# A nanobody against a Pcc1-like subunit of the KEOPS complex

A surface that mixes leucine and valine with charged side chains and exposed backbone poses a double problem. A binder has to cover the greasy parts closely while replacing the water it strips from the polar ones. The target here is a KEOPS complex Pcc1-like subunit from unclassified Halobacteriales, possibly a single domain of it, and the binder is a nanobody. All structures and binding outcomes below come from a model, and none has been measured.

Target sequence: MMILHKTRGDQHATERTFRVRTAIRVPRNDGSELLADATRRVETTEGVDSAEVVELHGVDPGLSATTVRLEIRVDAKLEVAVLERRLADAPGVETVGNVERE

Starting nanobody: QVQLQESGGGSVQAGGSLTLSCAASGYNKNIVASGWFRQAPGKENEGVAAIKYDTGKTTYADSVKGRFTISRDNAKDTVYLRMNSLKPEDTAIYYCASWLLSADIQEFNKYWGQGTQVTVSS

Predicted complex (target, then binder):
């Protein structure tokens, strides 16, 4: 049915700011860089320009990894659906929800 | 800073029991979870059990389920690991760990005790 994704070539695409609720699993972490590691996983997602933790909703320590539930402000030149899909595919990201444009 | 001190280690024959204690001192009001890890000679550090303070939820490594129990007393300063049906394979240095989340925070930190030896002989 659909259709190859077109490559984005529009250098005039508008930077948008999003609020994202996400749960991110960070393996074998001593804790001192947990939020930074989680943020980096979002920041390195294709098309994301920057990410900043706005709120920590919870922490689920485990024996092999710690999962953090975060609200993150994300700046990107992406449509919501694209951002949501790419974040969901990022390493360690377990859930992506409530992606809302600010 | 929080300081963690393990106690209760020792030698026991297979099938025996031990209870380890982990006492927290210093500034400890931000502890959100605690756990036990172990390291046998020549092996990597292994998570054994953890308890979340807000819910009381516990998790266990498969190798110890049904034999070990993690618990916390009402004062919230001490965490225990009751170890039953001990096997020679449980021989290791056991470390207490606590996860602290500071209230206004950019930091989530894991602190370790110095360890206590458990030796299980056949």
């Amino acid at each position: 049915m659909m259709i190859l994704h077109k490559t984005r070539g529009d250098q005039h695409a508008t930077e948008r700011t999003f609020r994202v609720r996400t749960a991110i699993r960070v393996p074998r972490n001593d804790g001192s860089e947990l939020l930074a590691d989680a943020t980096r996983r979002v920041e390195t997602t294709e098309g994301v320009d920057s990410a900043e933790v706005v709120e920590l909703h919870g922490v689920d320590p485990g024996l092999s990894a710690t999962t953090v539930r975060l609200e993150i402000r994300v700046d990107a030149k992406l449509e919501v659906a694209v951002l949501e899909r790419r974040l969901a595919d990022a390493p360690g990201v377990e859930t992506v929800g409530n992606v809302e444009r600010e | 800073q929080v300081q963690l001190q393990e106690s209760g280690g020792g030698s026991v024959q297979a099938g025996g029991s031990l209870t380890l204690s982990c006492a927290a001192s210093g500034y400890n009001k931000n502890i959100v979870a605690s756990g036990w890890f172990r390291q046998a000679p020549g092996k990597e550090n292994e998570g054994v059990a953890a308890i979340k303070y807000d819910t009381g939820k516990t998790t266990y490594a498969d190798s110890v389920k049904g034999r070990f129990t993690i618990s916390r007393d009402n004062a919230k300063d001490t965490v225990y690991l009751r170890m039953n049906s001990l096997k020679p394979e449980d021989t290791a240095i056991y470390y207490c760990a606590s996860w602290l989340l500071s209230a206004d925070i950019q930091e989530f930190n894991k602190y370790w005790g110095q360890g206590t030896q458990v030796t299980v002989s056949s």

Numbering runs sequentially along each chain, without an antibody scheme. Every swap is in the nanobody, and target residues are marked as such.

## CDR2, CDR3 and the target's strands

The first mutant changes lysine 52 to asparagine in CDR2 and lysine 110 to serine in CDR3. Neither lysine has known contacts, because the model cannot place the starting design reliably. Predicted affinity rises, and this becomes the best design so far. Asn52 hydrogen-bonds to target Asp60 and the backbone of target Val59, while Ser110 bonds to the backbone of target Gly31. Short polar groups may reach this backbone more neatly than long, charged lysines, though the credit cannot be divided.

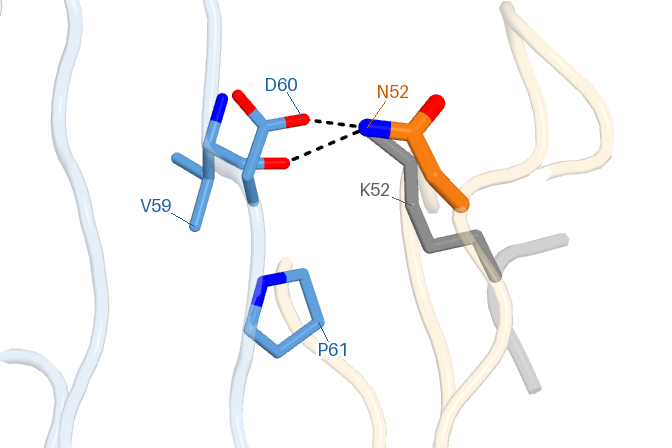
Lysine 52 to asparagine beside target Val59, Asp60 and Pro61, with the old side chain gray, the new one orange and the target blue. Throughout, dashed lines are the polar contacts of just the one model drawn; the discussion ignores those that don't recur across predictions.

The next mutant takes isoleucine 105 to glycine and asparagine 109 to tyrosine, both in CDR3. Ile105 rests on target Val53, and Asn109 grazes target Gly31 and Ser32. The modelled interaction gets much weaker, and no dependable binding position remains. Glycine gives up a hydrophobic contact, and tyrosine may crowd the target's loop.

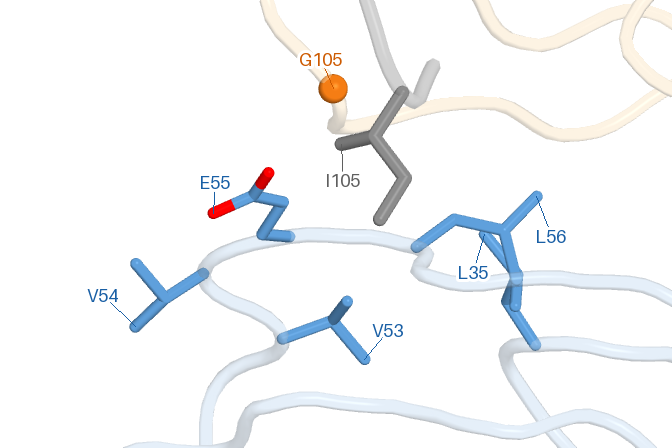
Isoleucine 105 to glycine, with target Leu35 and Val53 through Leu56.

Threonine 59 to glutamine in CDR2 comes with leucine 101 to arginine in CDR3. The old side chains lie against target Leu63 and Leu56, respectively. Predicted binding is far weaker, with the nanobody's placement uncertain. Both swaps offer a leucine a longer, more polar partner, and arginine's charge is probably costly to bury there.

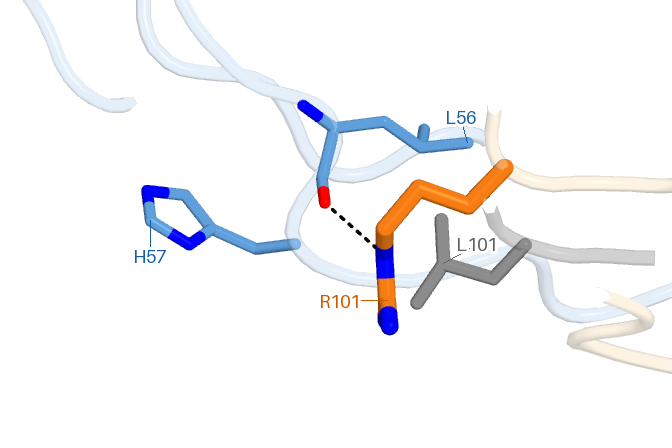
Leucine 101 to arginine, with target Leu56 and His57.

Isoleucine 51 to proline alters a CDR2 residue that only brushes target Pro61. Predicted affinity falls sharply, and the model finds no settled complex. So faint a contact does not explain the result. Ile51 may instead support the nanobody's own fold, which proline could distort.

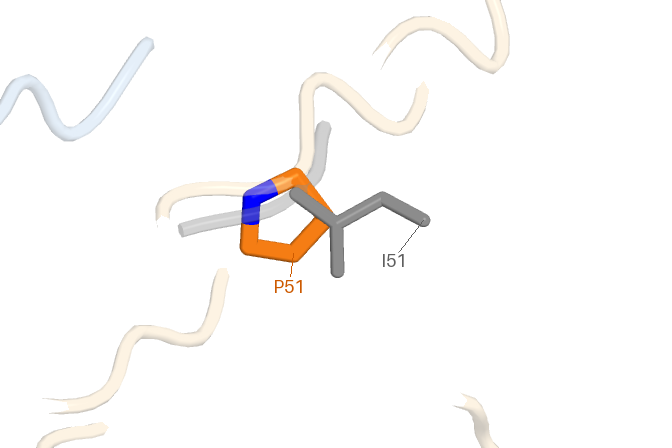
Isoleucine 51 to proline, with no target residue near enough to draw.

Another mutant pairs asparagine 52 to aspartate with leucine 101 to tyrosine. Asn52 bonds to target Val59 and Asp60, and Leu101 touches target Leu56. The pair is predicted to weaken binding greatly, leaving no reliable placement. Aspartate lacks the amide's hydrogen-bond donor and would face another negative charge, while tyrosine may be too bulky. Either could be responsible.

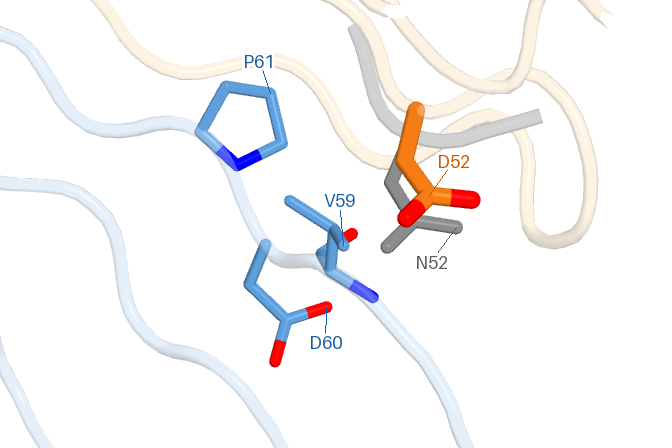
Asparagine 52 to aspartate, with target Val59, Asp60 and Pro61.

## Around target Leu56, Gly31 and Pro61

Leucine 101 to valine and isoleucine 105 to glycine shorten the CDR3 side chains that meet target Leu56 and Val53. Predicted binding is weaker, and the complex is again poorly defined. Valine stays hydrophobic, but the trimmed loop probably covers less of the target's strand.

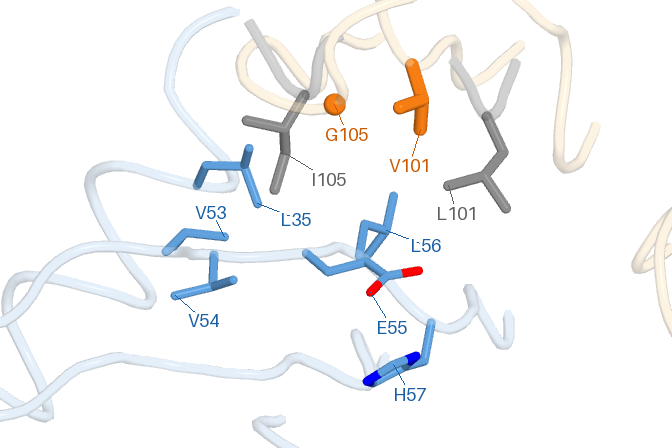
Leucine 101 to valine and isoleucine 105 to glycine, with target Leu35 and Val53 through His57.

Alanine 50 to tryptophan in CDR2 is combined with serine 110 to glutamine. Ala50 sits against target Pro61, and Ser110 bonds to the backbone of target Gly31. This is expected to reduce affinity severely, and no trustworthy arrangement emerges. A space that fits a methyl group may have no room for an indole ring, although glutamine could also disturb the serine's bond.

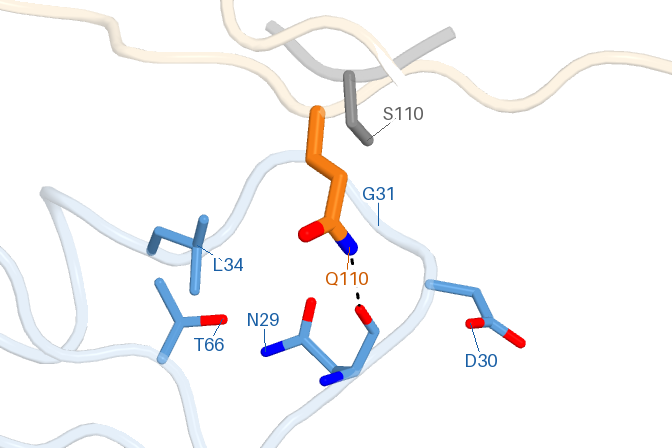
Serine 110 to glutamine, with target Asn29, Asp30, Gly31, Leu34 and Thr66.

Glutamate 107 to serine changes a CDR3 residue with no lasting target contact. The modelled interaction gets weaker, and the nanobody loses its defined position. The contacts offer no explanation.

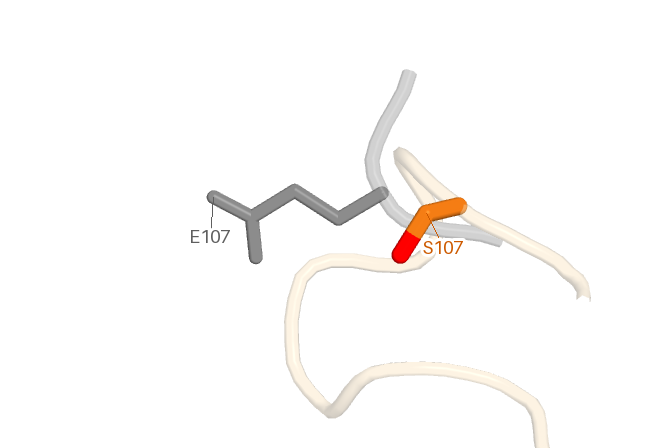
Glutamate 107 to serine, with no target residue within drawing range.

Asparagine 52 to isoleucine is tried with phenylalanine 108 to serine in CDR3. Asn52 makes its bonds to target Val59 and Asp60, while Phe108 nestles among target Gly31, Leu34, Leu35, Leu56 and Val59. Predicted affinity falls steeply, without a credible complex. Isoleucine's side chain cannot hydrogen-bond and serine cannot fill a hydrophobic patch, so both swaps plausibly hurt.

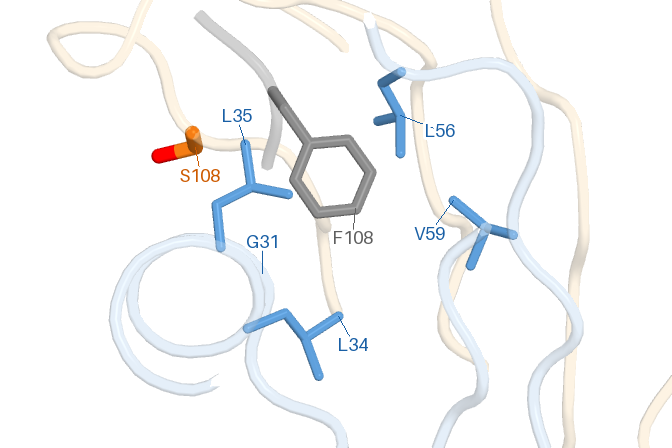
Phenylalanine 108 to serine, laid onto the earlier design's pose, with target Gly31, Leu34, Leu35, Leu56 and Val59.

Isoleucine 105 to glycine now appears alone, at the contact with target Val53. Predicted binding is weaker, and placement is uncertain. The isoleucine therefore seems useful in itself, through its contact or by restraining the loop. The larger drop when Tyr109 accompanies this swap suggests that the tyrosine adds its own cost.

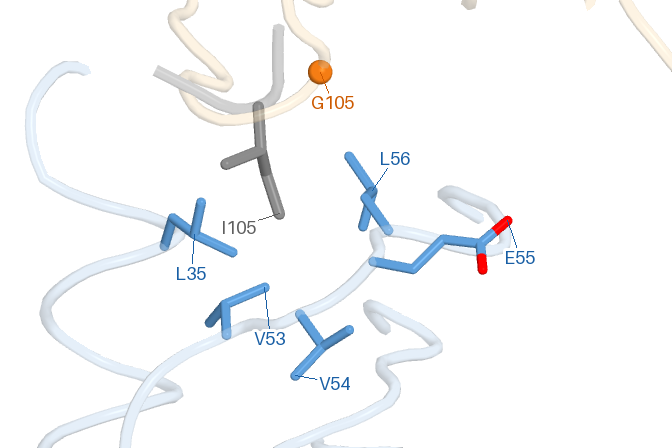
Isoleucine 105 to glycine, with target Leu35, Val53, Val54, Glu55 and Leu56.

Tryptophan 99 to aspartate and phenylalanine 108 to histidine both alter CDR3. Trp99 touches target Asn29 and Pro61 and bonds to the former's backbone, while Phe108 covers the patch around target Leu34. The modelled interaction gets far weaker, and the model cannot settle on a position. Smaller, more polar side chains probably leave these surfaces poorly covered.

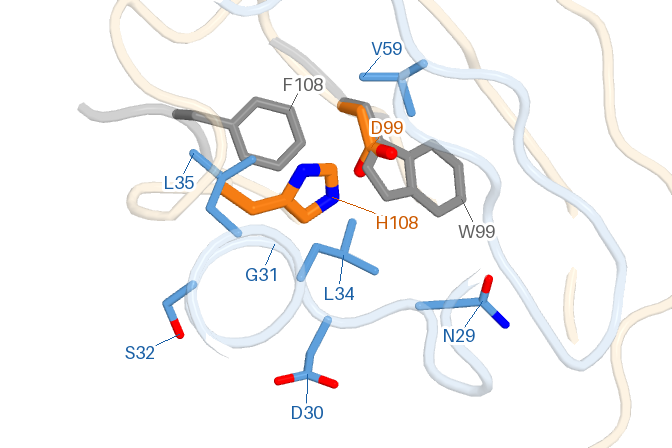
Tryptophan 99 to aspartate and phenylalanine 108 to histidine, laid onto the earlier design's pose, with target Asn29 through Ser32, Leu34, Leu35 and Val59.

Alanine 50 to tryptophan returns alongside asparagine 52 to tyrosine. The old residues meet target Pro61 and target Val59 and Asp60, respectively. The swaps are predicted to weaken binding heavily, with no convincing placement. These large rings likely crowd the close approach of CDR2, besides removing the asparagine's bonds.

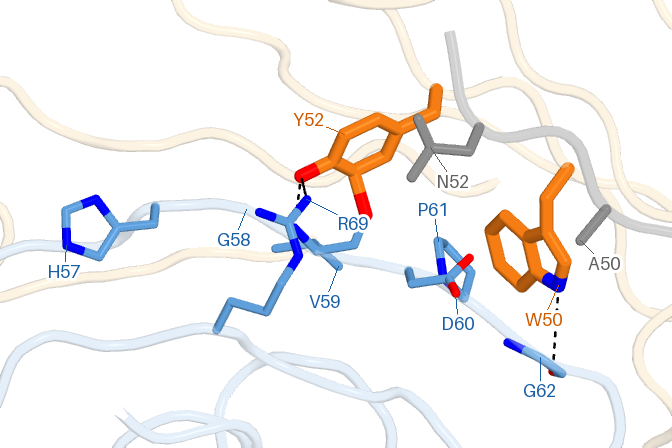
Alanine 50 to tryptophan and asparagine 52 to tyrosine, with target His57 through Gly62 and Arg69.

## The target's Leu34 helix and its surroundings

The following mutant joins glutamate 107 to serine with phenylalanine 108 to leucine. Glu107 has no regular partner, and Phe108 lies on the patch around target Leu34, Leu35 and Val59. Predicted affinity rises greatly, making this the best design so far.

The nanobody shifts on the target. Ser107 meets target Glu33, and Leu108 fits against target Leu34, Leu35 and Val59 while its backbone hydrogen-bonds to target Glu33 and the backbone of target Leu34. Framework residues Phe37 and Asn45 reach target Arg28, the latter with a hydrogen bond. Trp99 gains target Leu34 but loses target Pro61 and its bond to target Asn29, and Ile105 leaves target Val53.

Since the serine swap alone lowers predicted affinity, the leucine appears necessary, though it is never tested alone. It may keep the patch covered while letting the backbone come closer, and serine may then avoid repulsion from target Glu33.

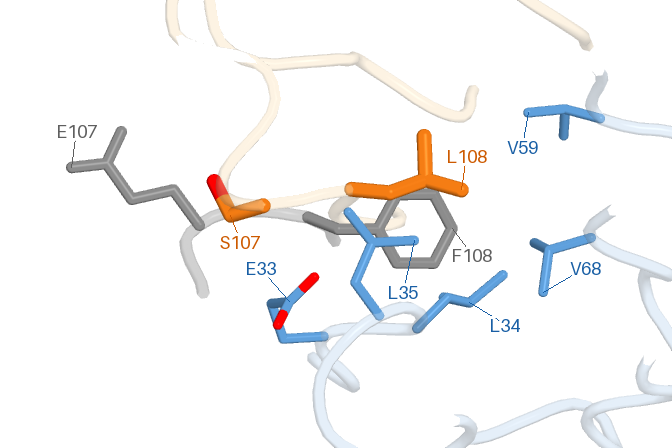
Phenylalanine 108 to leucine and glutamate 107 to serine, with the old binder laid onto the new pose beside target Glu33, Leu34, Leu35, Val59 and Val68.

In CDR1, valine 32 to isoleucine accompanies serine 34 to glutamate. Val32 touches target Val59, and Ser34 has no consistent contact. Predicted binding is much weaker. Ile32 still meets target Val59 and Glu34 finds no steady partner, while Trp99 regains target Pro61 and Thr59 loses target Leu63. These small changes hardly explain the drop, though glutamate may be awkward to accommodate within the nanobody.

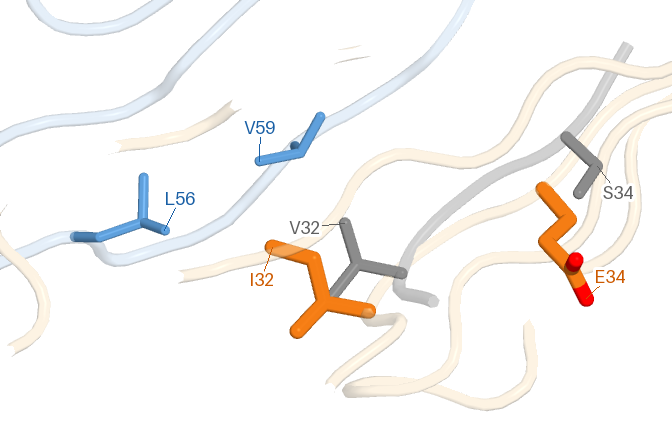
Valine 32 to isoleucine and serine 34 to glutamate, with target Leu56 and Val59.

Isoleucine 51 to asparagine is paired with leucine 108 to phenylalanine. Ile51 skims target Pro61, and Leu108 holds the hydrophobic patch and the bonds to target Glu33 and Leu34. The modelled interaction gets far weaker and loses its defined geometry. This agrees with the poor showing of Phe108 next to Ser107 earlier, but a polar residue at 51 may also unsettle the fold.

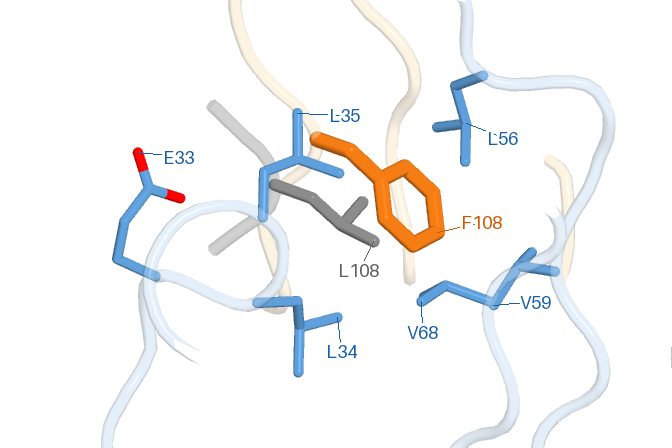
Leucine 108 to phenylalanine, with target Glu33, Leu34, Leu35, Leu56, Val59 and Val68.

Serine 110 to methionine replaces a residue that now bonds to the backbone of target Asn29 and, through its own backbone, to that of target Ser32. The swap is expected to enhance affinity greatly, and it is kept. Met110 lies against target Arg28, while Trp99 trades target Leu34 for target Pro61 and a hydrogen bond to target Thr66. Methionine's flexible, nonpolar chain probably suits the arginine's hydrocarbon stem, and with the tryptophan's adjustment this seems to outweigh the lost bonds.

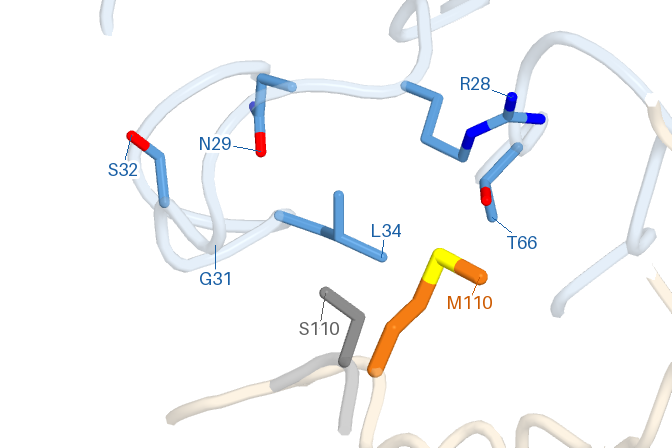
Serine 110 to methionine, with target Arg28, Asn29, Gly31, Ser32, Leu34 and Thr66.

## What the target wants

That last mutant is the best overall, carrying Asn52, Ser107, Leu108 and Met110. Its modelled interface is well defined, and its predicted binding is far stronger than the starting design's.

Final nanobody: QVQLQESGGGSVQAGGSLTLSCAASGYNKNIVASGWFRQAPGKENEGVAAINYDTGKTTYADSVKGRFTISRDNAKDTVYLRMNSLKPEDTAIYYCASWLLSADIQSLNMYWGQGTQVTVSS

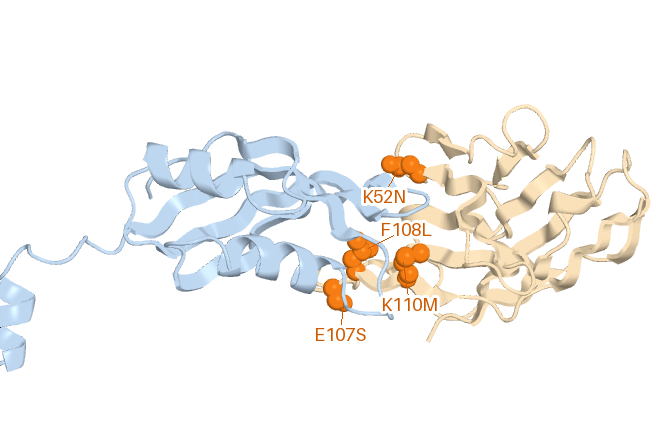
The whole final complex, with the target pale blue, the nanobody pale orange and side chains that differ from the start as orange spheres.

The predictions favor a hydrophobic centre with precisely placed polar contacts. Leucine at 108, together with serine at 107, covers target Leu34, Leu35 and Val59 and brings its backbone to the start of the helix. Leu101 and Ile105 cover target Leu56, and Trp99 spans target Pro61 and Thr66. Methionine at 110 joins framework Phe37, Asn45 and Trp112 around target Arg28.

On the other side, they favor compact residues: Ala33 and Ala50 against target Pro61, Val32 against target Val59, Thr59 against target Leu63, and an amide at 52 to bond with target Val59 and Asp60.

They disfavor glycine at 105, proline at 51 and, without Leu108, serine at 107. Large rings at 50 and 52, an acid facing target Asp60, and polar residues at 99, 101 or 108 also look worth avoiding, although that evidence comes only from paired swaps.